Engineer: What is the target?

Analyst: It is an antibiotic biosynthesis monooxygenase from Betaproteobacteria, possibly just one domain of the protein.

Engineer: Our binder is an 89-residue minibinder, and these are the sequences.

Target: MITATFIFDKKQFDDQFHALDKLIADAARASTDYLGEETWENPTSGRISTVYYWRTEIGLRELMVNPHHLEAKRRYSEWLSGYRVEIAKVLRCYGDGLLSSTVELSEMITTA

Starting binder: MARETLEVSPDASVDEAVRRLLPLLRRLAREGEPSVEITIRYDNRSKLFDALLRARSEAGDELRPYAIRILAVGRVTRIIIDRRRRASQ

Backbone model:
Amino acid sequence: MITATFIFDKKQFDDQFHALDKLIADAARASTDYLGEETWENPTSGRISTVYYWRTEIGLRELMVNPHHLEAKRRYSEWLSGYRVEIAKVLRCYGDGLLSSTVELSEMITTA
Amino acid sequence: MARETLEVSPDASVDEAVRRLLPLLRRLAREGEPSVEITIRYDNRSKLFDALLRARSEAGDELRPYAIRILAVGRVTRIIIDRRRRASQ
Repeated sequence: MITATFIFDKKQFDDQFHALDKLIADAARASTDYLGEETWENPTSGRISTVYYWRTEIGLRELMVNPHHLEAKRRYSEWLSGYRVEIAKVLRCYGDGLLSSTVELSEMITTA
Repeated sequence: MARETLEVSPDASVDEAVRRLLPLLRRLAREGEPSVEITIRYDNRSKLFDALLRARSEAGDELRPYAIRILAVGRVTRIIIDRRRRASQ
């Protein structure tokens, strides 16, 4: 399993961004490698972190060359005041099962 | 955890989504729920995100104790709202 963590400061999202992001999201969800995503907001700074979960890096690389994704990357400064991406391989997952955000992902990763 | 469902028209603006979300978020905050999961049907994730930020801003102190996150798995989107805790003693 691969994670891509996108951390950013939002400037402003206009209708063009919303339309473009919907196309990117639709492409991601159509991939058999796409597992899900979780978005967090720091309420003090407004900084946003989204973790994307991918079964393999193949699906992530296919999304990264998608024309809508490439357009968003080229135009990012219209909508973001800064960002970074971290791509990581998950070695293992564990927890107590009490955090609802992990139910489906835990079942996919947890060995019985 | 309290569980709620909200449907918003796929064509809804951010303003309409705020009008649907804000009363629900305010009610849950007044009830003092420690954790809430809202299953939402709204077809544009960046519009949903903007609506949540505006609803949080408009609710002010009522939602200040809460951390908000969005979890999407397949075509199902959940808004998770957890009461922010001070570090345990």

Where do they meet?

Analyst: The binder's second helix lies against target helix residues including H18 and D21, and reaches the target's K10, F13 and I48. The binder's third strand pairs with the target strand around E37 and T39. All structures and outcomes here are computed from models of the complex, not measured.

Engineer: With the starting binder as the reference, what does L71I do?

Analyst: Predicted affinity stays about level. In the binder's third strand, L71 rests against the target's E38, S100 and S101, while isoleucine keeps only E38. That suggests the serine contacts add little. The reference keeps leucine.

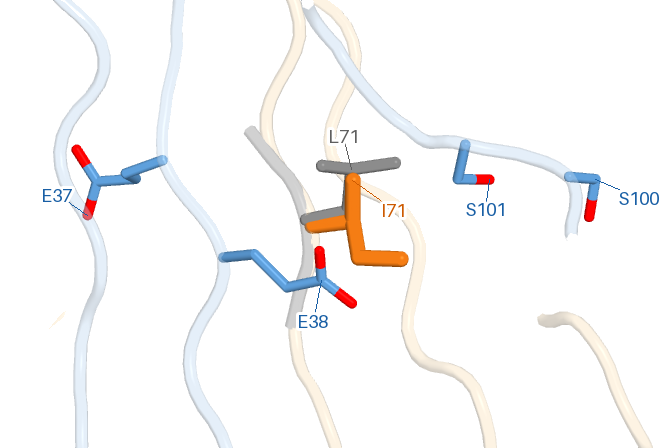
L71I is shown with the old side chain in gray, the new one in orange, and target residues E37, E38, S100 and S101 in blue. Each close-up shows one of several predicted models, with close polar atoms joined by dashes; the text follows the consensus of the predictions, so the two can differ.

Engineer: What about R84V?

Analyst: The modelled interaction is essentially unchanged. R84, in a binder loop, leans on the target's P43, whereas valine makes no lasting contact with the target. The arginine stays, though its contact appears dispensable.

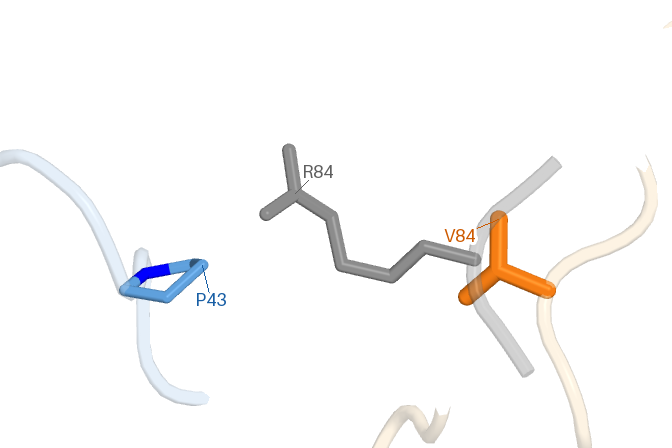
R84V is shown with target residue P43.

Engineer: And R84K?

Analyst: It is computed to be neutral and is not kept. Lysine preserves the positive charge and the contact with the target's P43. Since valine does as well with neither, this position seems to matter little.

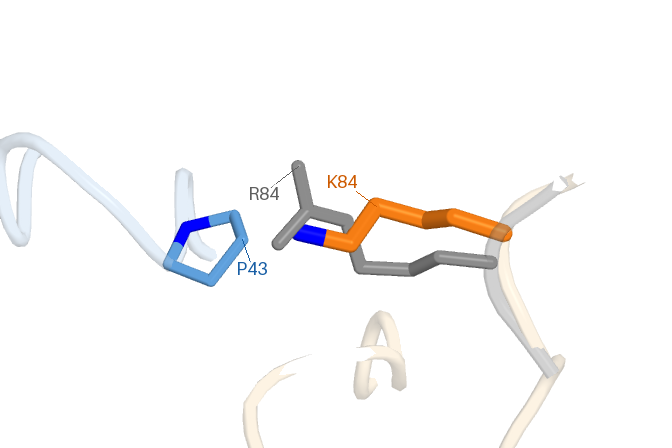
R84K is shown beside the target's P43.

Engineer: How do T39S, L71D, A72L and I81P fare together?

Analyst: Predicted affinity falls sharply, and the set is dropped. The binder's T39 and I81 have no consistent target contact in the reference, while its L71 meets the target's E38 and its A72 forms a backbone hydrogen bond with the target's E37. The edited binder cannot be placed reliably. Aspartate might repel E38, and proline might disrupt the binder's fourth strand, but no single edit can be blamed.

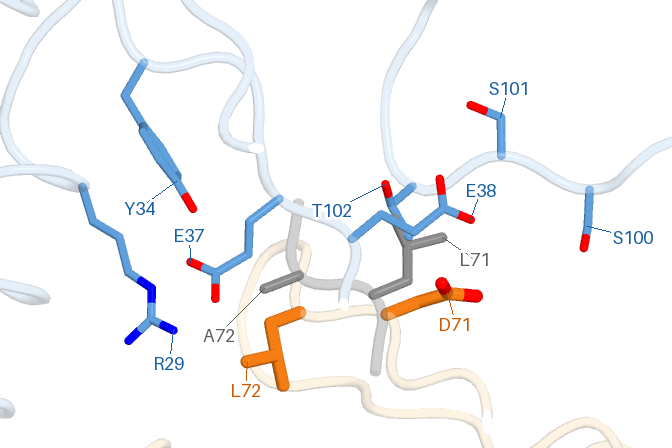
L71D and A72L are shown with nearby target residues, including E37, E38, S100 and S101.

Engineer: What happens with E37I, D43N, F49Y and I70F in the binder?

Analyst: This design is expected to be a weaker binder, so the reference stands. Originally the binder's E37 grazes the target's S100, and its D43 forms a salt bridge with the target's K22. Its F49 sits against the target's T39 and I48, and its I70 pairs with that T39 through the backbone. The new binding arrangement is uncertain. Lost charge pairing or added bulk could be responsible.

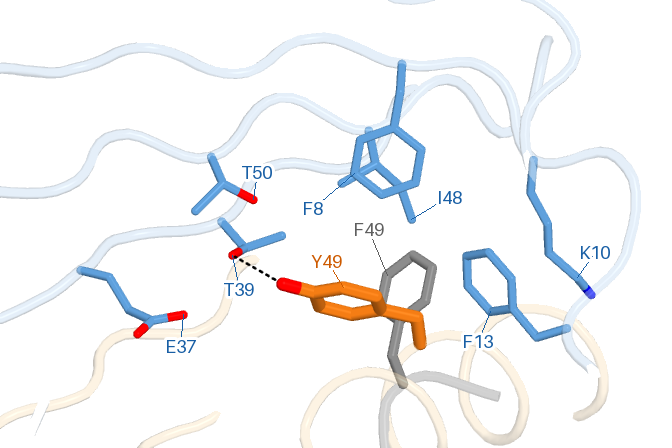
F49Y is shown among target residues including F8, F13, T39 and I48.

Engineer: What does R69N change?

Analyst: Predicted affinity hardly moves. R69, on the binder's pairing strand, makes a salt bridge with the target's E38 and lies against W40. Asparagine retains only the W40 contact. The bridge may be worth little, as is common where water competes for the charges. Arginine remains in the reference.

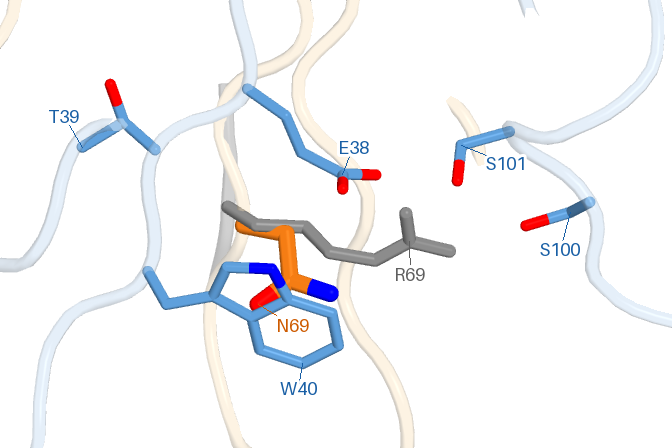
R69N is shown with target residues including E38 and W40.

Engineer: And L53A?

Analyst: It is predicted neither to stabilize nor to destabilize the complex appreciably. L53, in the binder's second helix, contacts the target's K10 and E41, and alanine just brushes E41. Those charged neighbors apparently gain little from a large hydrophobic partner. The edit is not adopted.

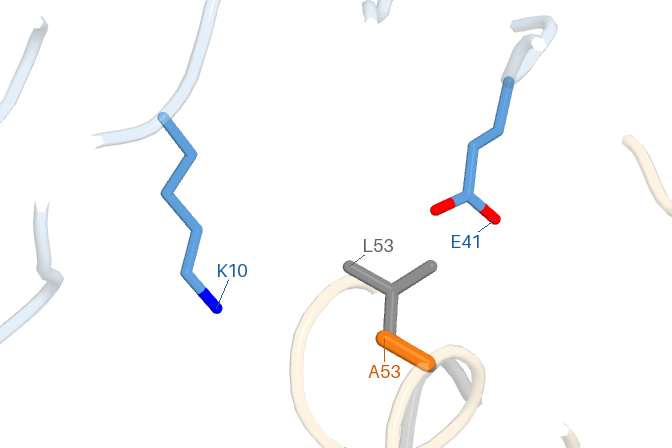
L53A is shown with the target's K10 and E41.

Engineer: How does N44Q compare?

Analyst: The modelled interaction is about as strong as before. The binder's loop residue N44 hydrogen-bonds to the backbone of the target's H18, while the longer glutamine settles against the target's K22 instead. The exchange looks even, and the reference is unchanged.

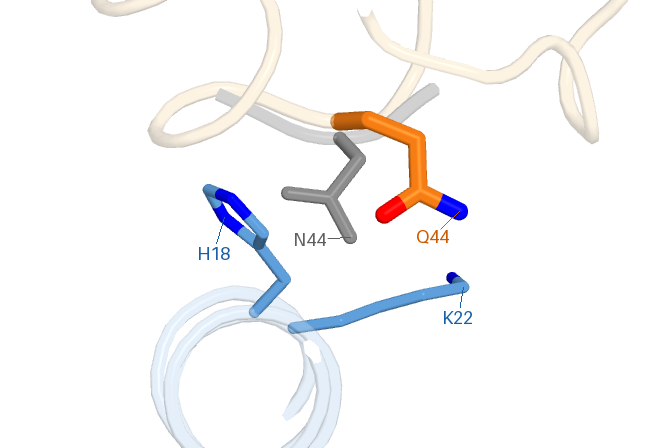
N44Q is shown with the target's H18 and K22.

Engineer: What about A72Q?

Analyst: This is computed to be neutral too, so alanine stays. Glutamine preserves the binder strand's backbone hydrogen bond with the target's E37 and adds packing against that residue. There is evidently room for a longer side chain, with no clear reward.

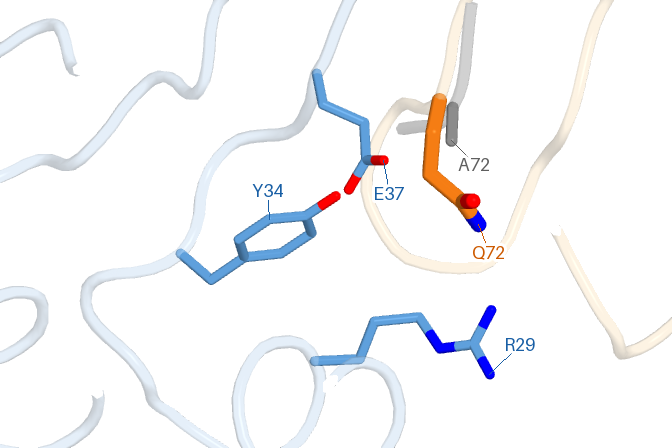
A72Q is shown near target residues R29, Y34 and E37.

Engineer: What does F49Q do?

Analyst: Predicted affinity rises, and this design becomes the reference. From the binder's second helix, F49 presses against the target's T39 and I48. Glutamine makes only light contact with those and with the target's F8, F13 and T50. Added packing cannot readily explain the gain. Perhaps the rigid ring fits this spot awkwardly, and a slimmer, flexible side chain relieves the strain.

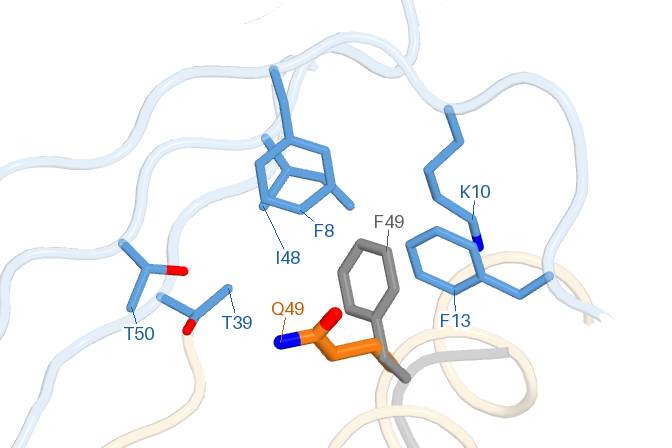
F49Q is shown among target residues including F8, F13, T39 and I48.

Engineer: On that reference, how does A67G fare?

Analyst: It is predicted to destabilize the complex and is discarded. A67, in the binder's third strand, skims the target's W40. Glycine loses that touch, and the binder's R69 stops packing against the target's E38. Glycine's flexibility may loosen the strand that has to align with the target.

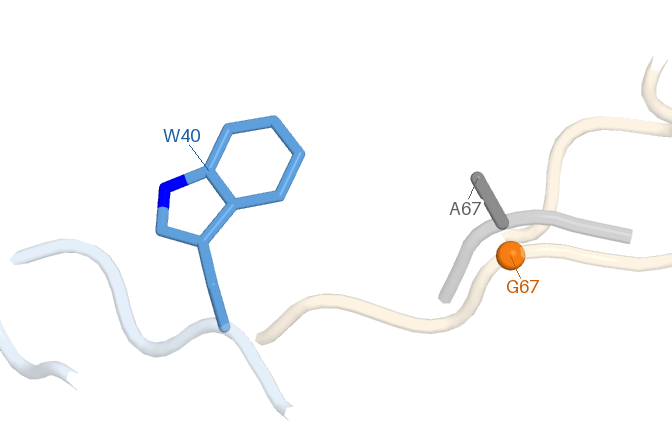
A67G is shown with the target's W40.

Engineer: What about Q49L?

Analyst: The modelled interaction gets stronger, and leucine is carried forward. Glutamine's glancing contacts give way to packing against the target's I48. Elsewhere, the binder's D50 gains packing with the target's H18, and the binder's R75 no longer lies near the like-charged R29 of the target. Taking phenylalanine, glutamine and leucine together, I infer that this largely hydrophobic patch suits a nonpolar side chain smaller than an aromatic ring.

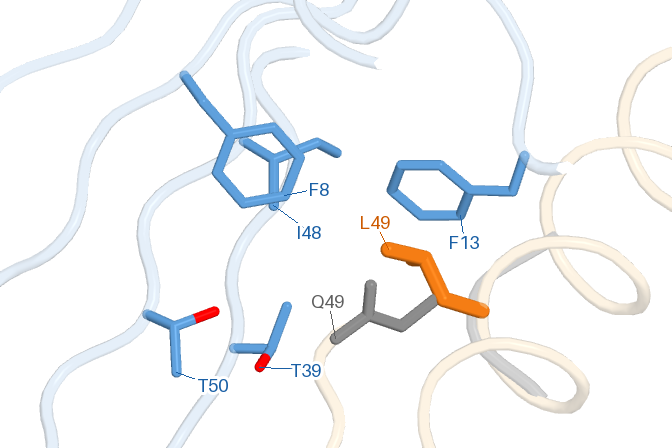
Q49L is shown with target residues F8, F13, T39, I48 and T50.

Engineer: With L49 in place, what does A67G do?

Analyst: Predicted affinity falls again, so alanine stays. This time neither residue has a persistent target contact, although the binder's K47 loses a hydrogen bond involving its backbone and the target's H18. Direct contacts don't explain the result. Strand flexibility would fit both glycine designs.

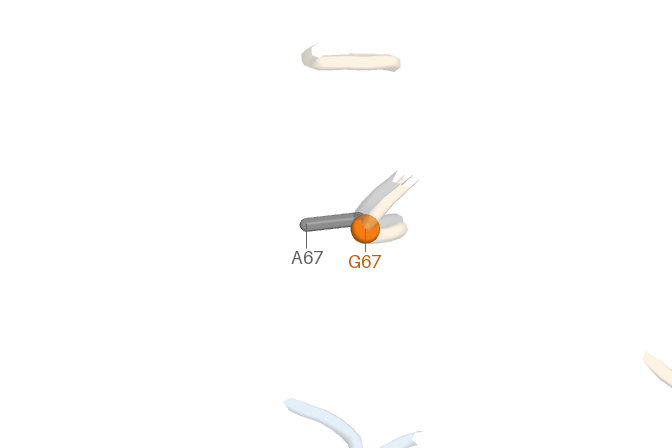
A67G is shown with no target residue close enough to be drawn.

Engineer: How do D50P, R69Y, I70V and V73L do as a group?

Analyst: They are computed to be strongly unfavorable and are set aside. In the reference, the binder's D50 forms a salt bridge with the target's K10, hydrogen-bonds to H18 and lies against F13. The binder's R69, I70 and V73 engage target residues including E38, T39 and T102, respectively. No dependable arrangement emerges after the edits. Proline removes D50's charge and could distort the helix, but its share of the loss is unknown.

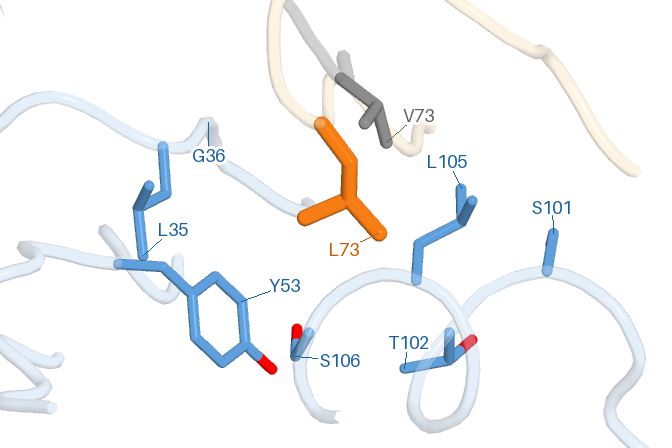
V73L is shown with target residues including L35, T102 and L105.

Engineer: And N44D, R45A, L49N and D50M?

Analyst: That design is expected to be a much weaker binder, and the reference holds. The edits remove the binder's R45 salt bridges with the target's D21 and E37, and its D50 bridge with the target's K10. They also make the binder's position 49 polar beside the target's I48, and add a charge at its position 44, which only grazed the target. With no trustworthy model of this complex, these possible causes cannot be separated.

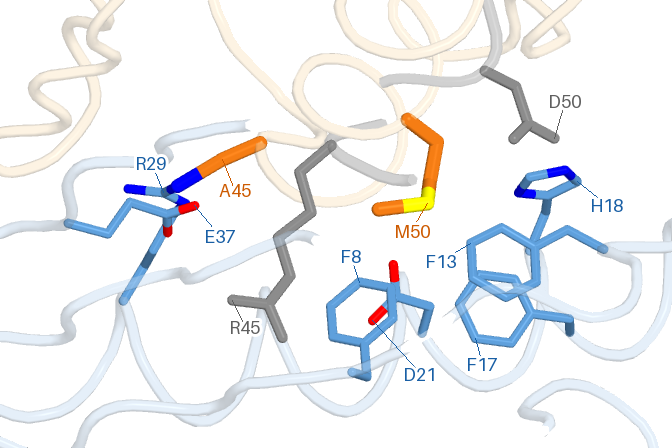
D50M and R45A are shown with target residues including F13, H18, D21 and E37.

Engineer: What does I70F do alone?

Analyst: The modelled interaction gets far weaker, so isoleucine stays. Phenylalanine keeps the backbone hydrogen bond with the target's T39 and adds packing there. The binder's S46 also gains a backbone hydrogen bond to the target's D21, but the binder's G74 loses its pairing with the target's L35. The contacts alone don't account for so large a loss. The ring may be too bulky where the strands meet.

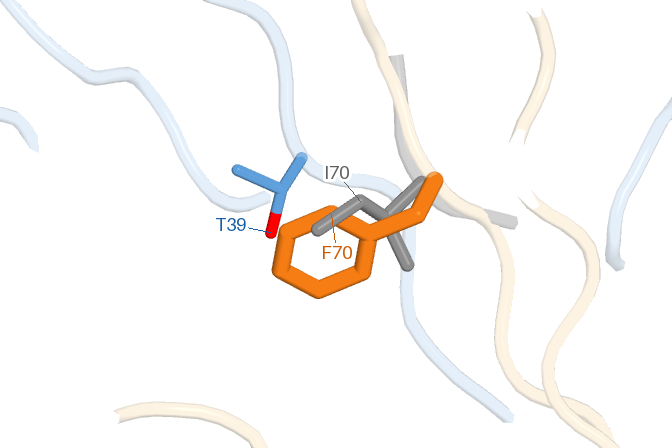
I70F is shown with the target's T39.

Engineer: And R45V?

Analyst: Predicted affinity falls steeply, and the edit is dropped. R45, in the binder's second helix, lies against the target's D21 and A25 and forms salt bridges with D21 and E37. Valine, short and uncharged, scarcely reaches E37. The binder's D43 gains a backbone hydrogen bond to the target's R29, while the pairing of binder G74 with target L35 disappears. Most likely, this acidic patch needs a long, positive partner.

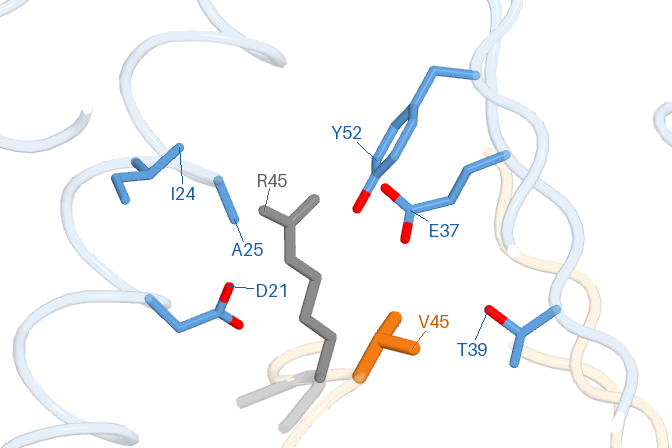
R45V is shown with target residues including D21, A25 and E37.

Engineer: What comes of Y66H, A72P, I80G and D82S?

Analyst: Together they are predicted to stabilize the complex, giving a new reference. The binder's H66 lightly touches the target's P43, where tyrosine had no regular contact. Proline, lacking a backbone NH, trades A72's hydrogen bond for packing against the target's E37. Binder positions 80 and 82 have no sustained target contact before or after.

Elsewhere, the binder's R56 and A67 gain packing on the target's P43, and its I70 on the target's T39. The binder's D43 is no longer close to the target's like-charged D26. Binder L71 loses target S101, and binder G74 loses its bond to target L35, so that bond appears not to be essential. The binder may seat itself differently, but no individual edit can take the credit.

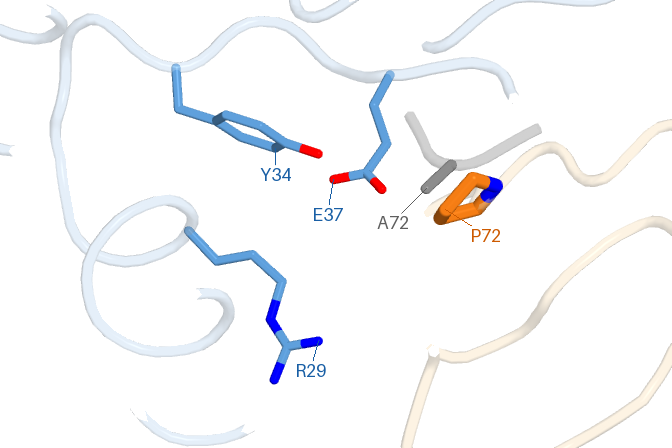
A72P is shown with target residues R29, Y34 and E37.

Engineer: Which design is best overall?

Analyst: This last reference, carrying F49L, Y66H, A72P, I80G and D82S. It is expected to be a much stronger binder than the start, and its interface is modelled with confidence.

Final binder: MARETLEVSPDASVDEAVRRLLPLLRRLAREGEPSVEITIRYDNRSKLLDALLRARSEAGDELRPHAIRILPVGRVTRIGISRRRRASQ

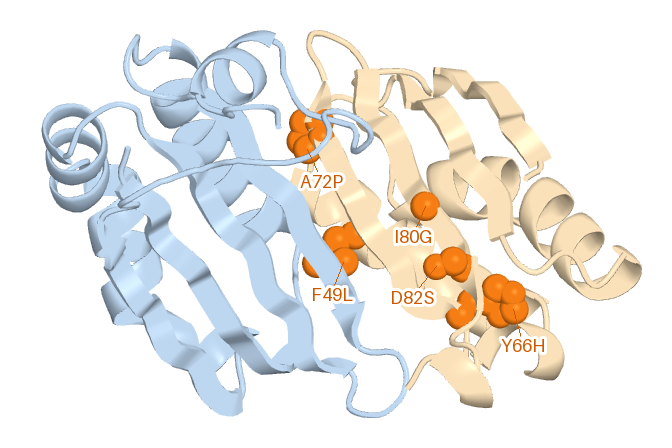
The final complex is shown with the target in pale blue, the binder in pale orange, and side chains that differ from the start as orange spheres.

Engineer: So what does this target want from a binder?

Analyst: The predictions favor a helix with arginine at binder position 45, facing the target's D21 and E37, and a medium-sized hydrophobic residue such as leucine at 49, against the target's I48. The binder's D50 complements the target's K10 and H18, though no edit tests it alone. Beside the helix, they favor a strand whose backbone pairs with the target's T39 and E41, with isoleucine at binder position 70.

Binder positions 44, 53, 69, 71, 72 and 84 tolerate the single edits tried. The predictions argue against glycine at 67, phenylalanine at 49 or 70, and a short, uncharged side chain at 45.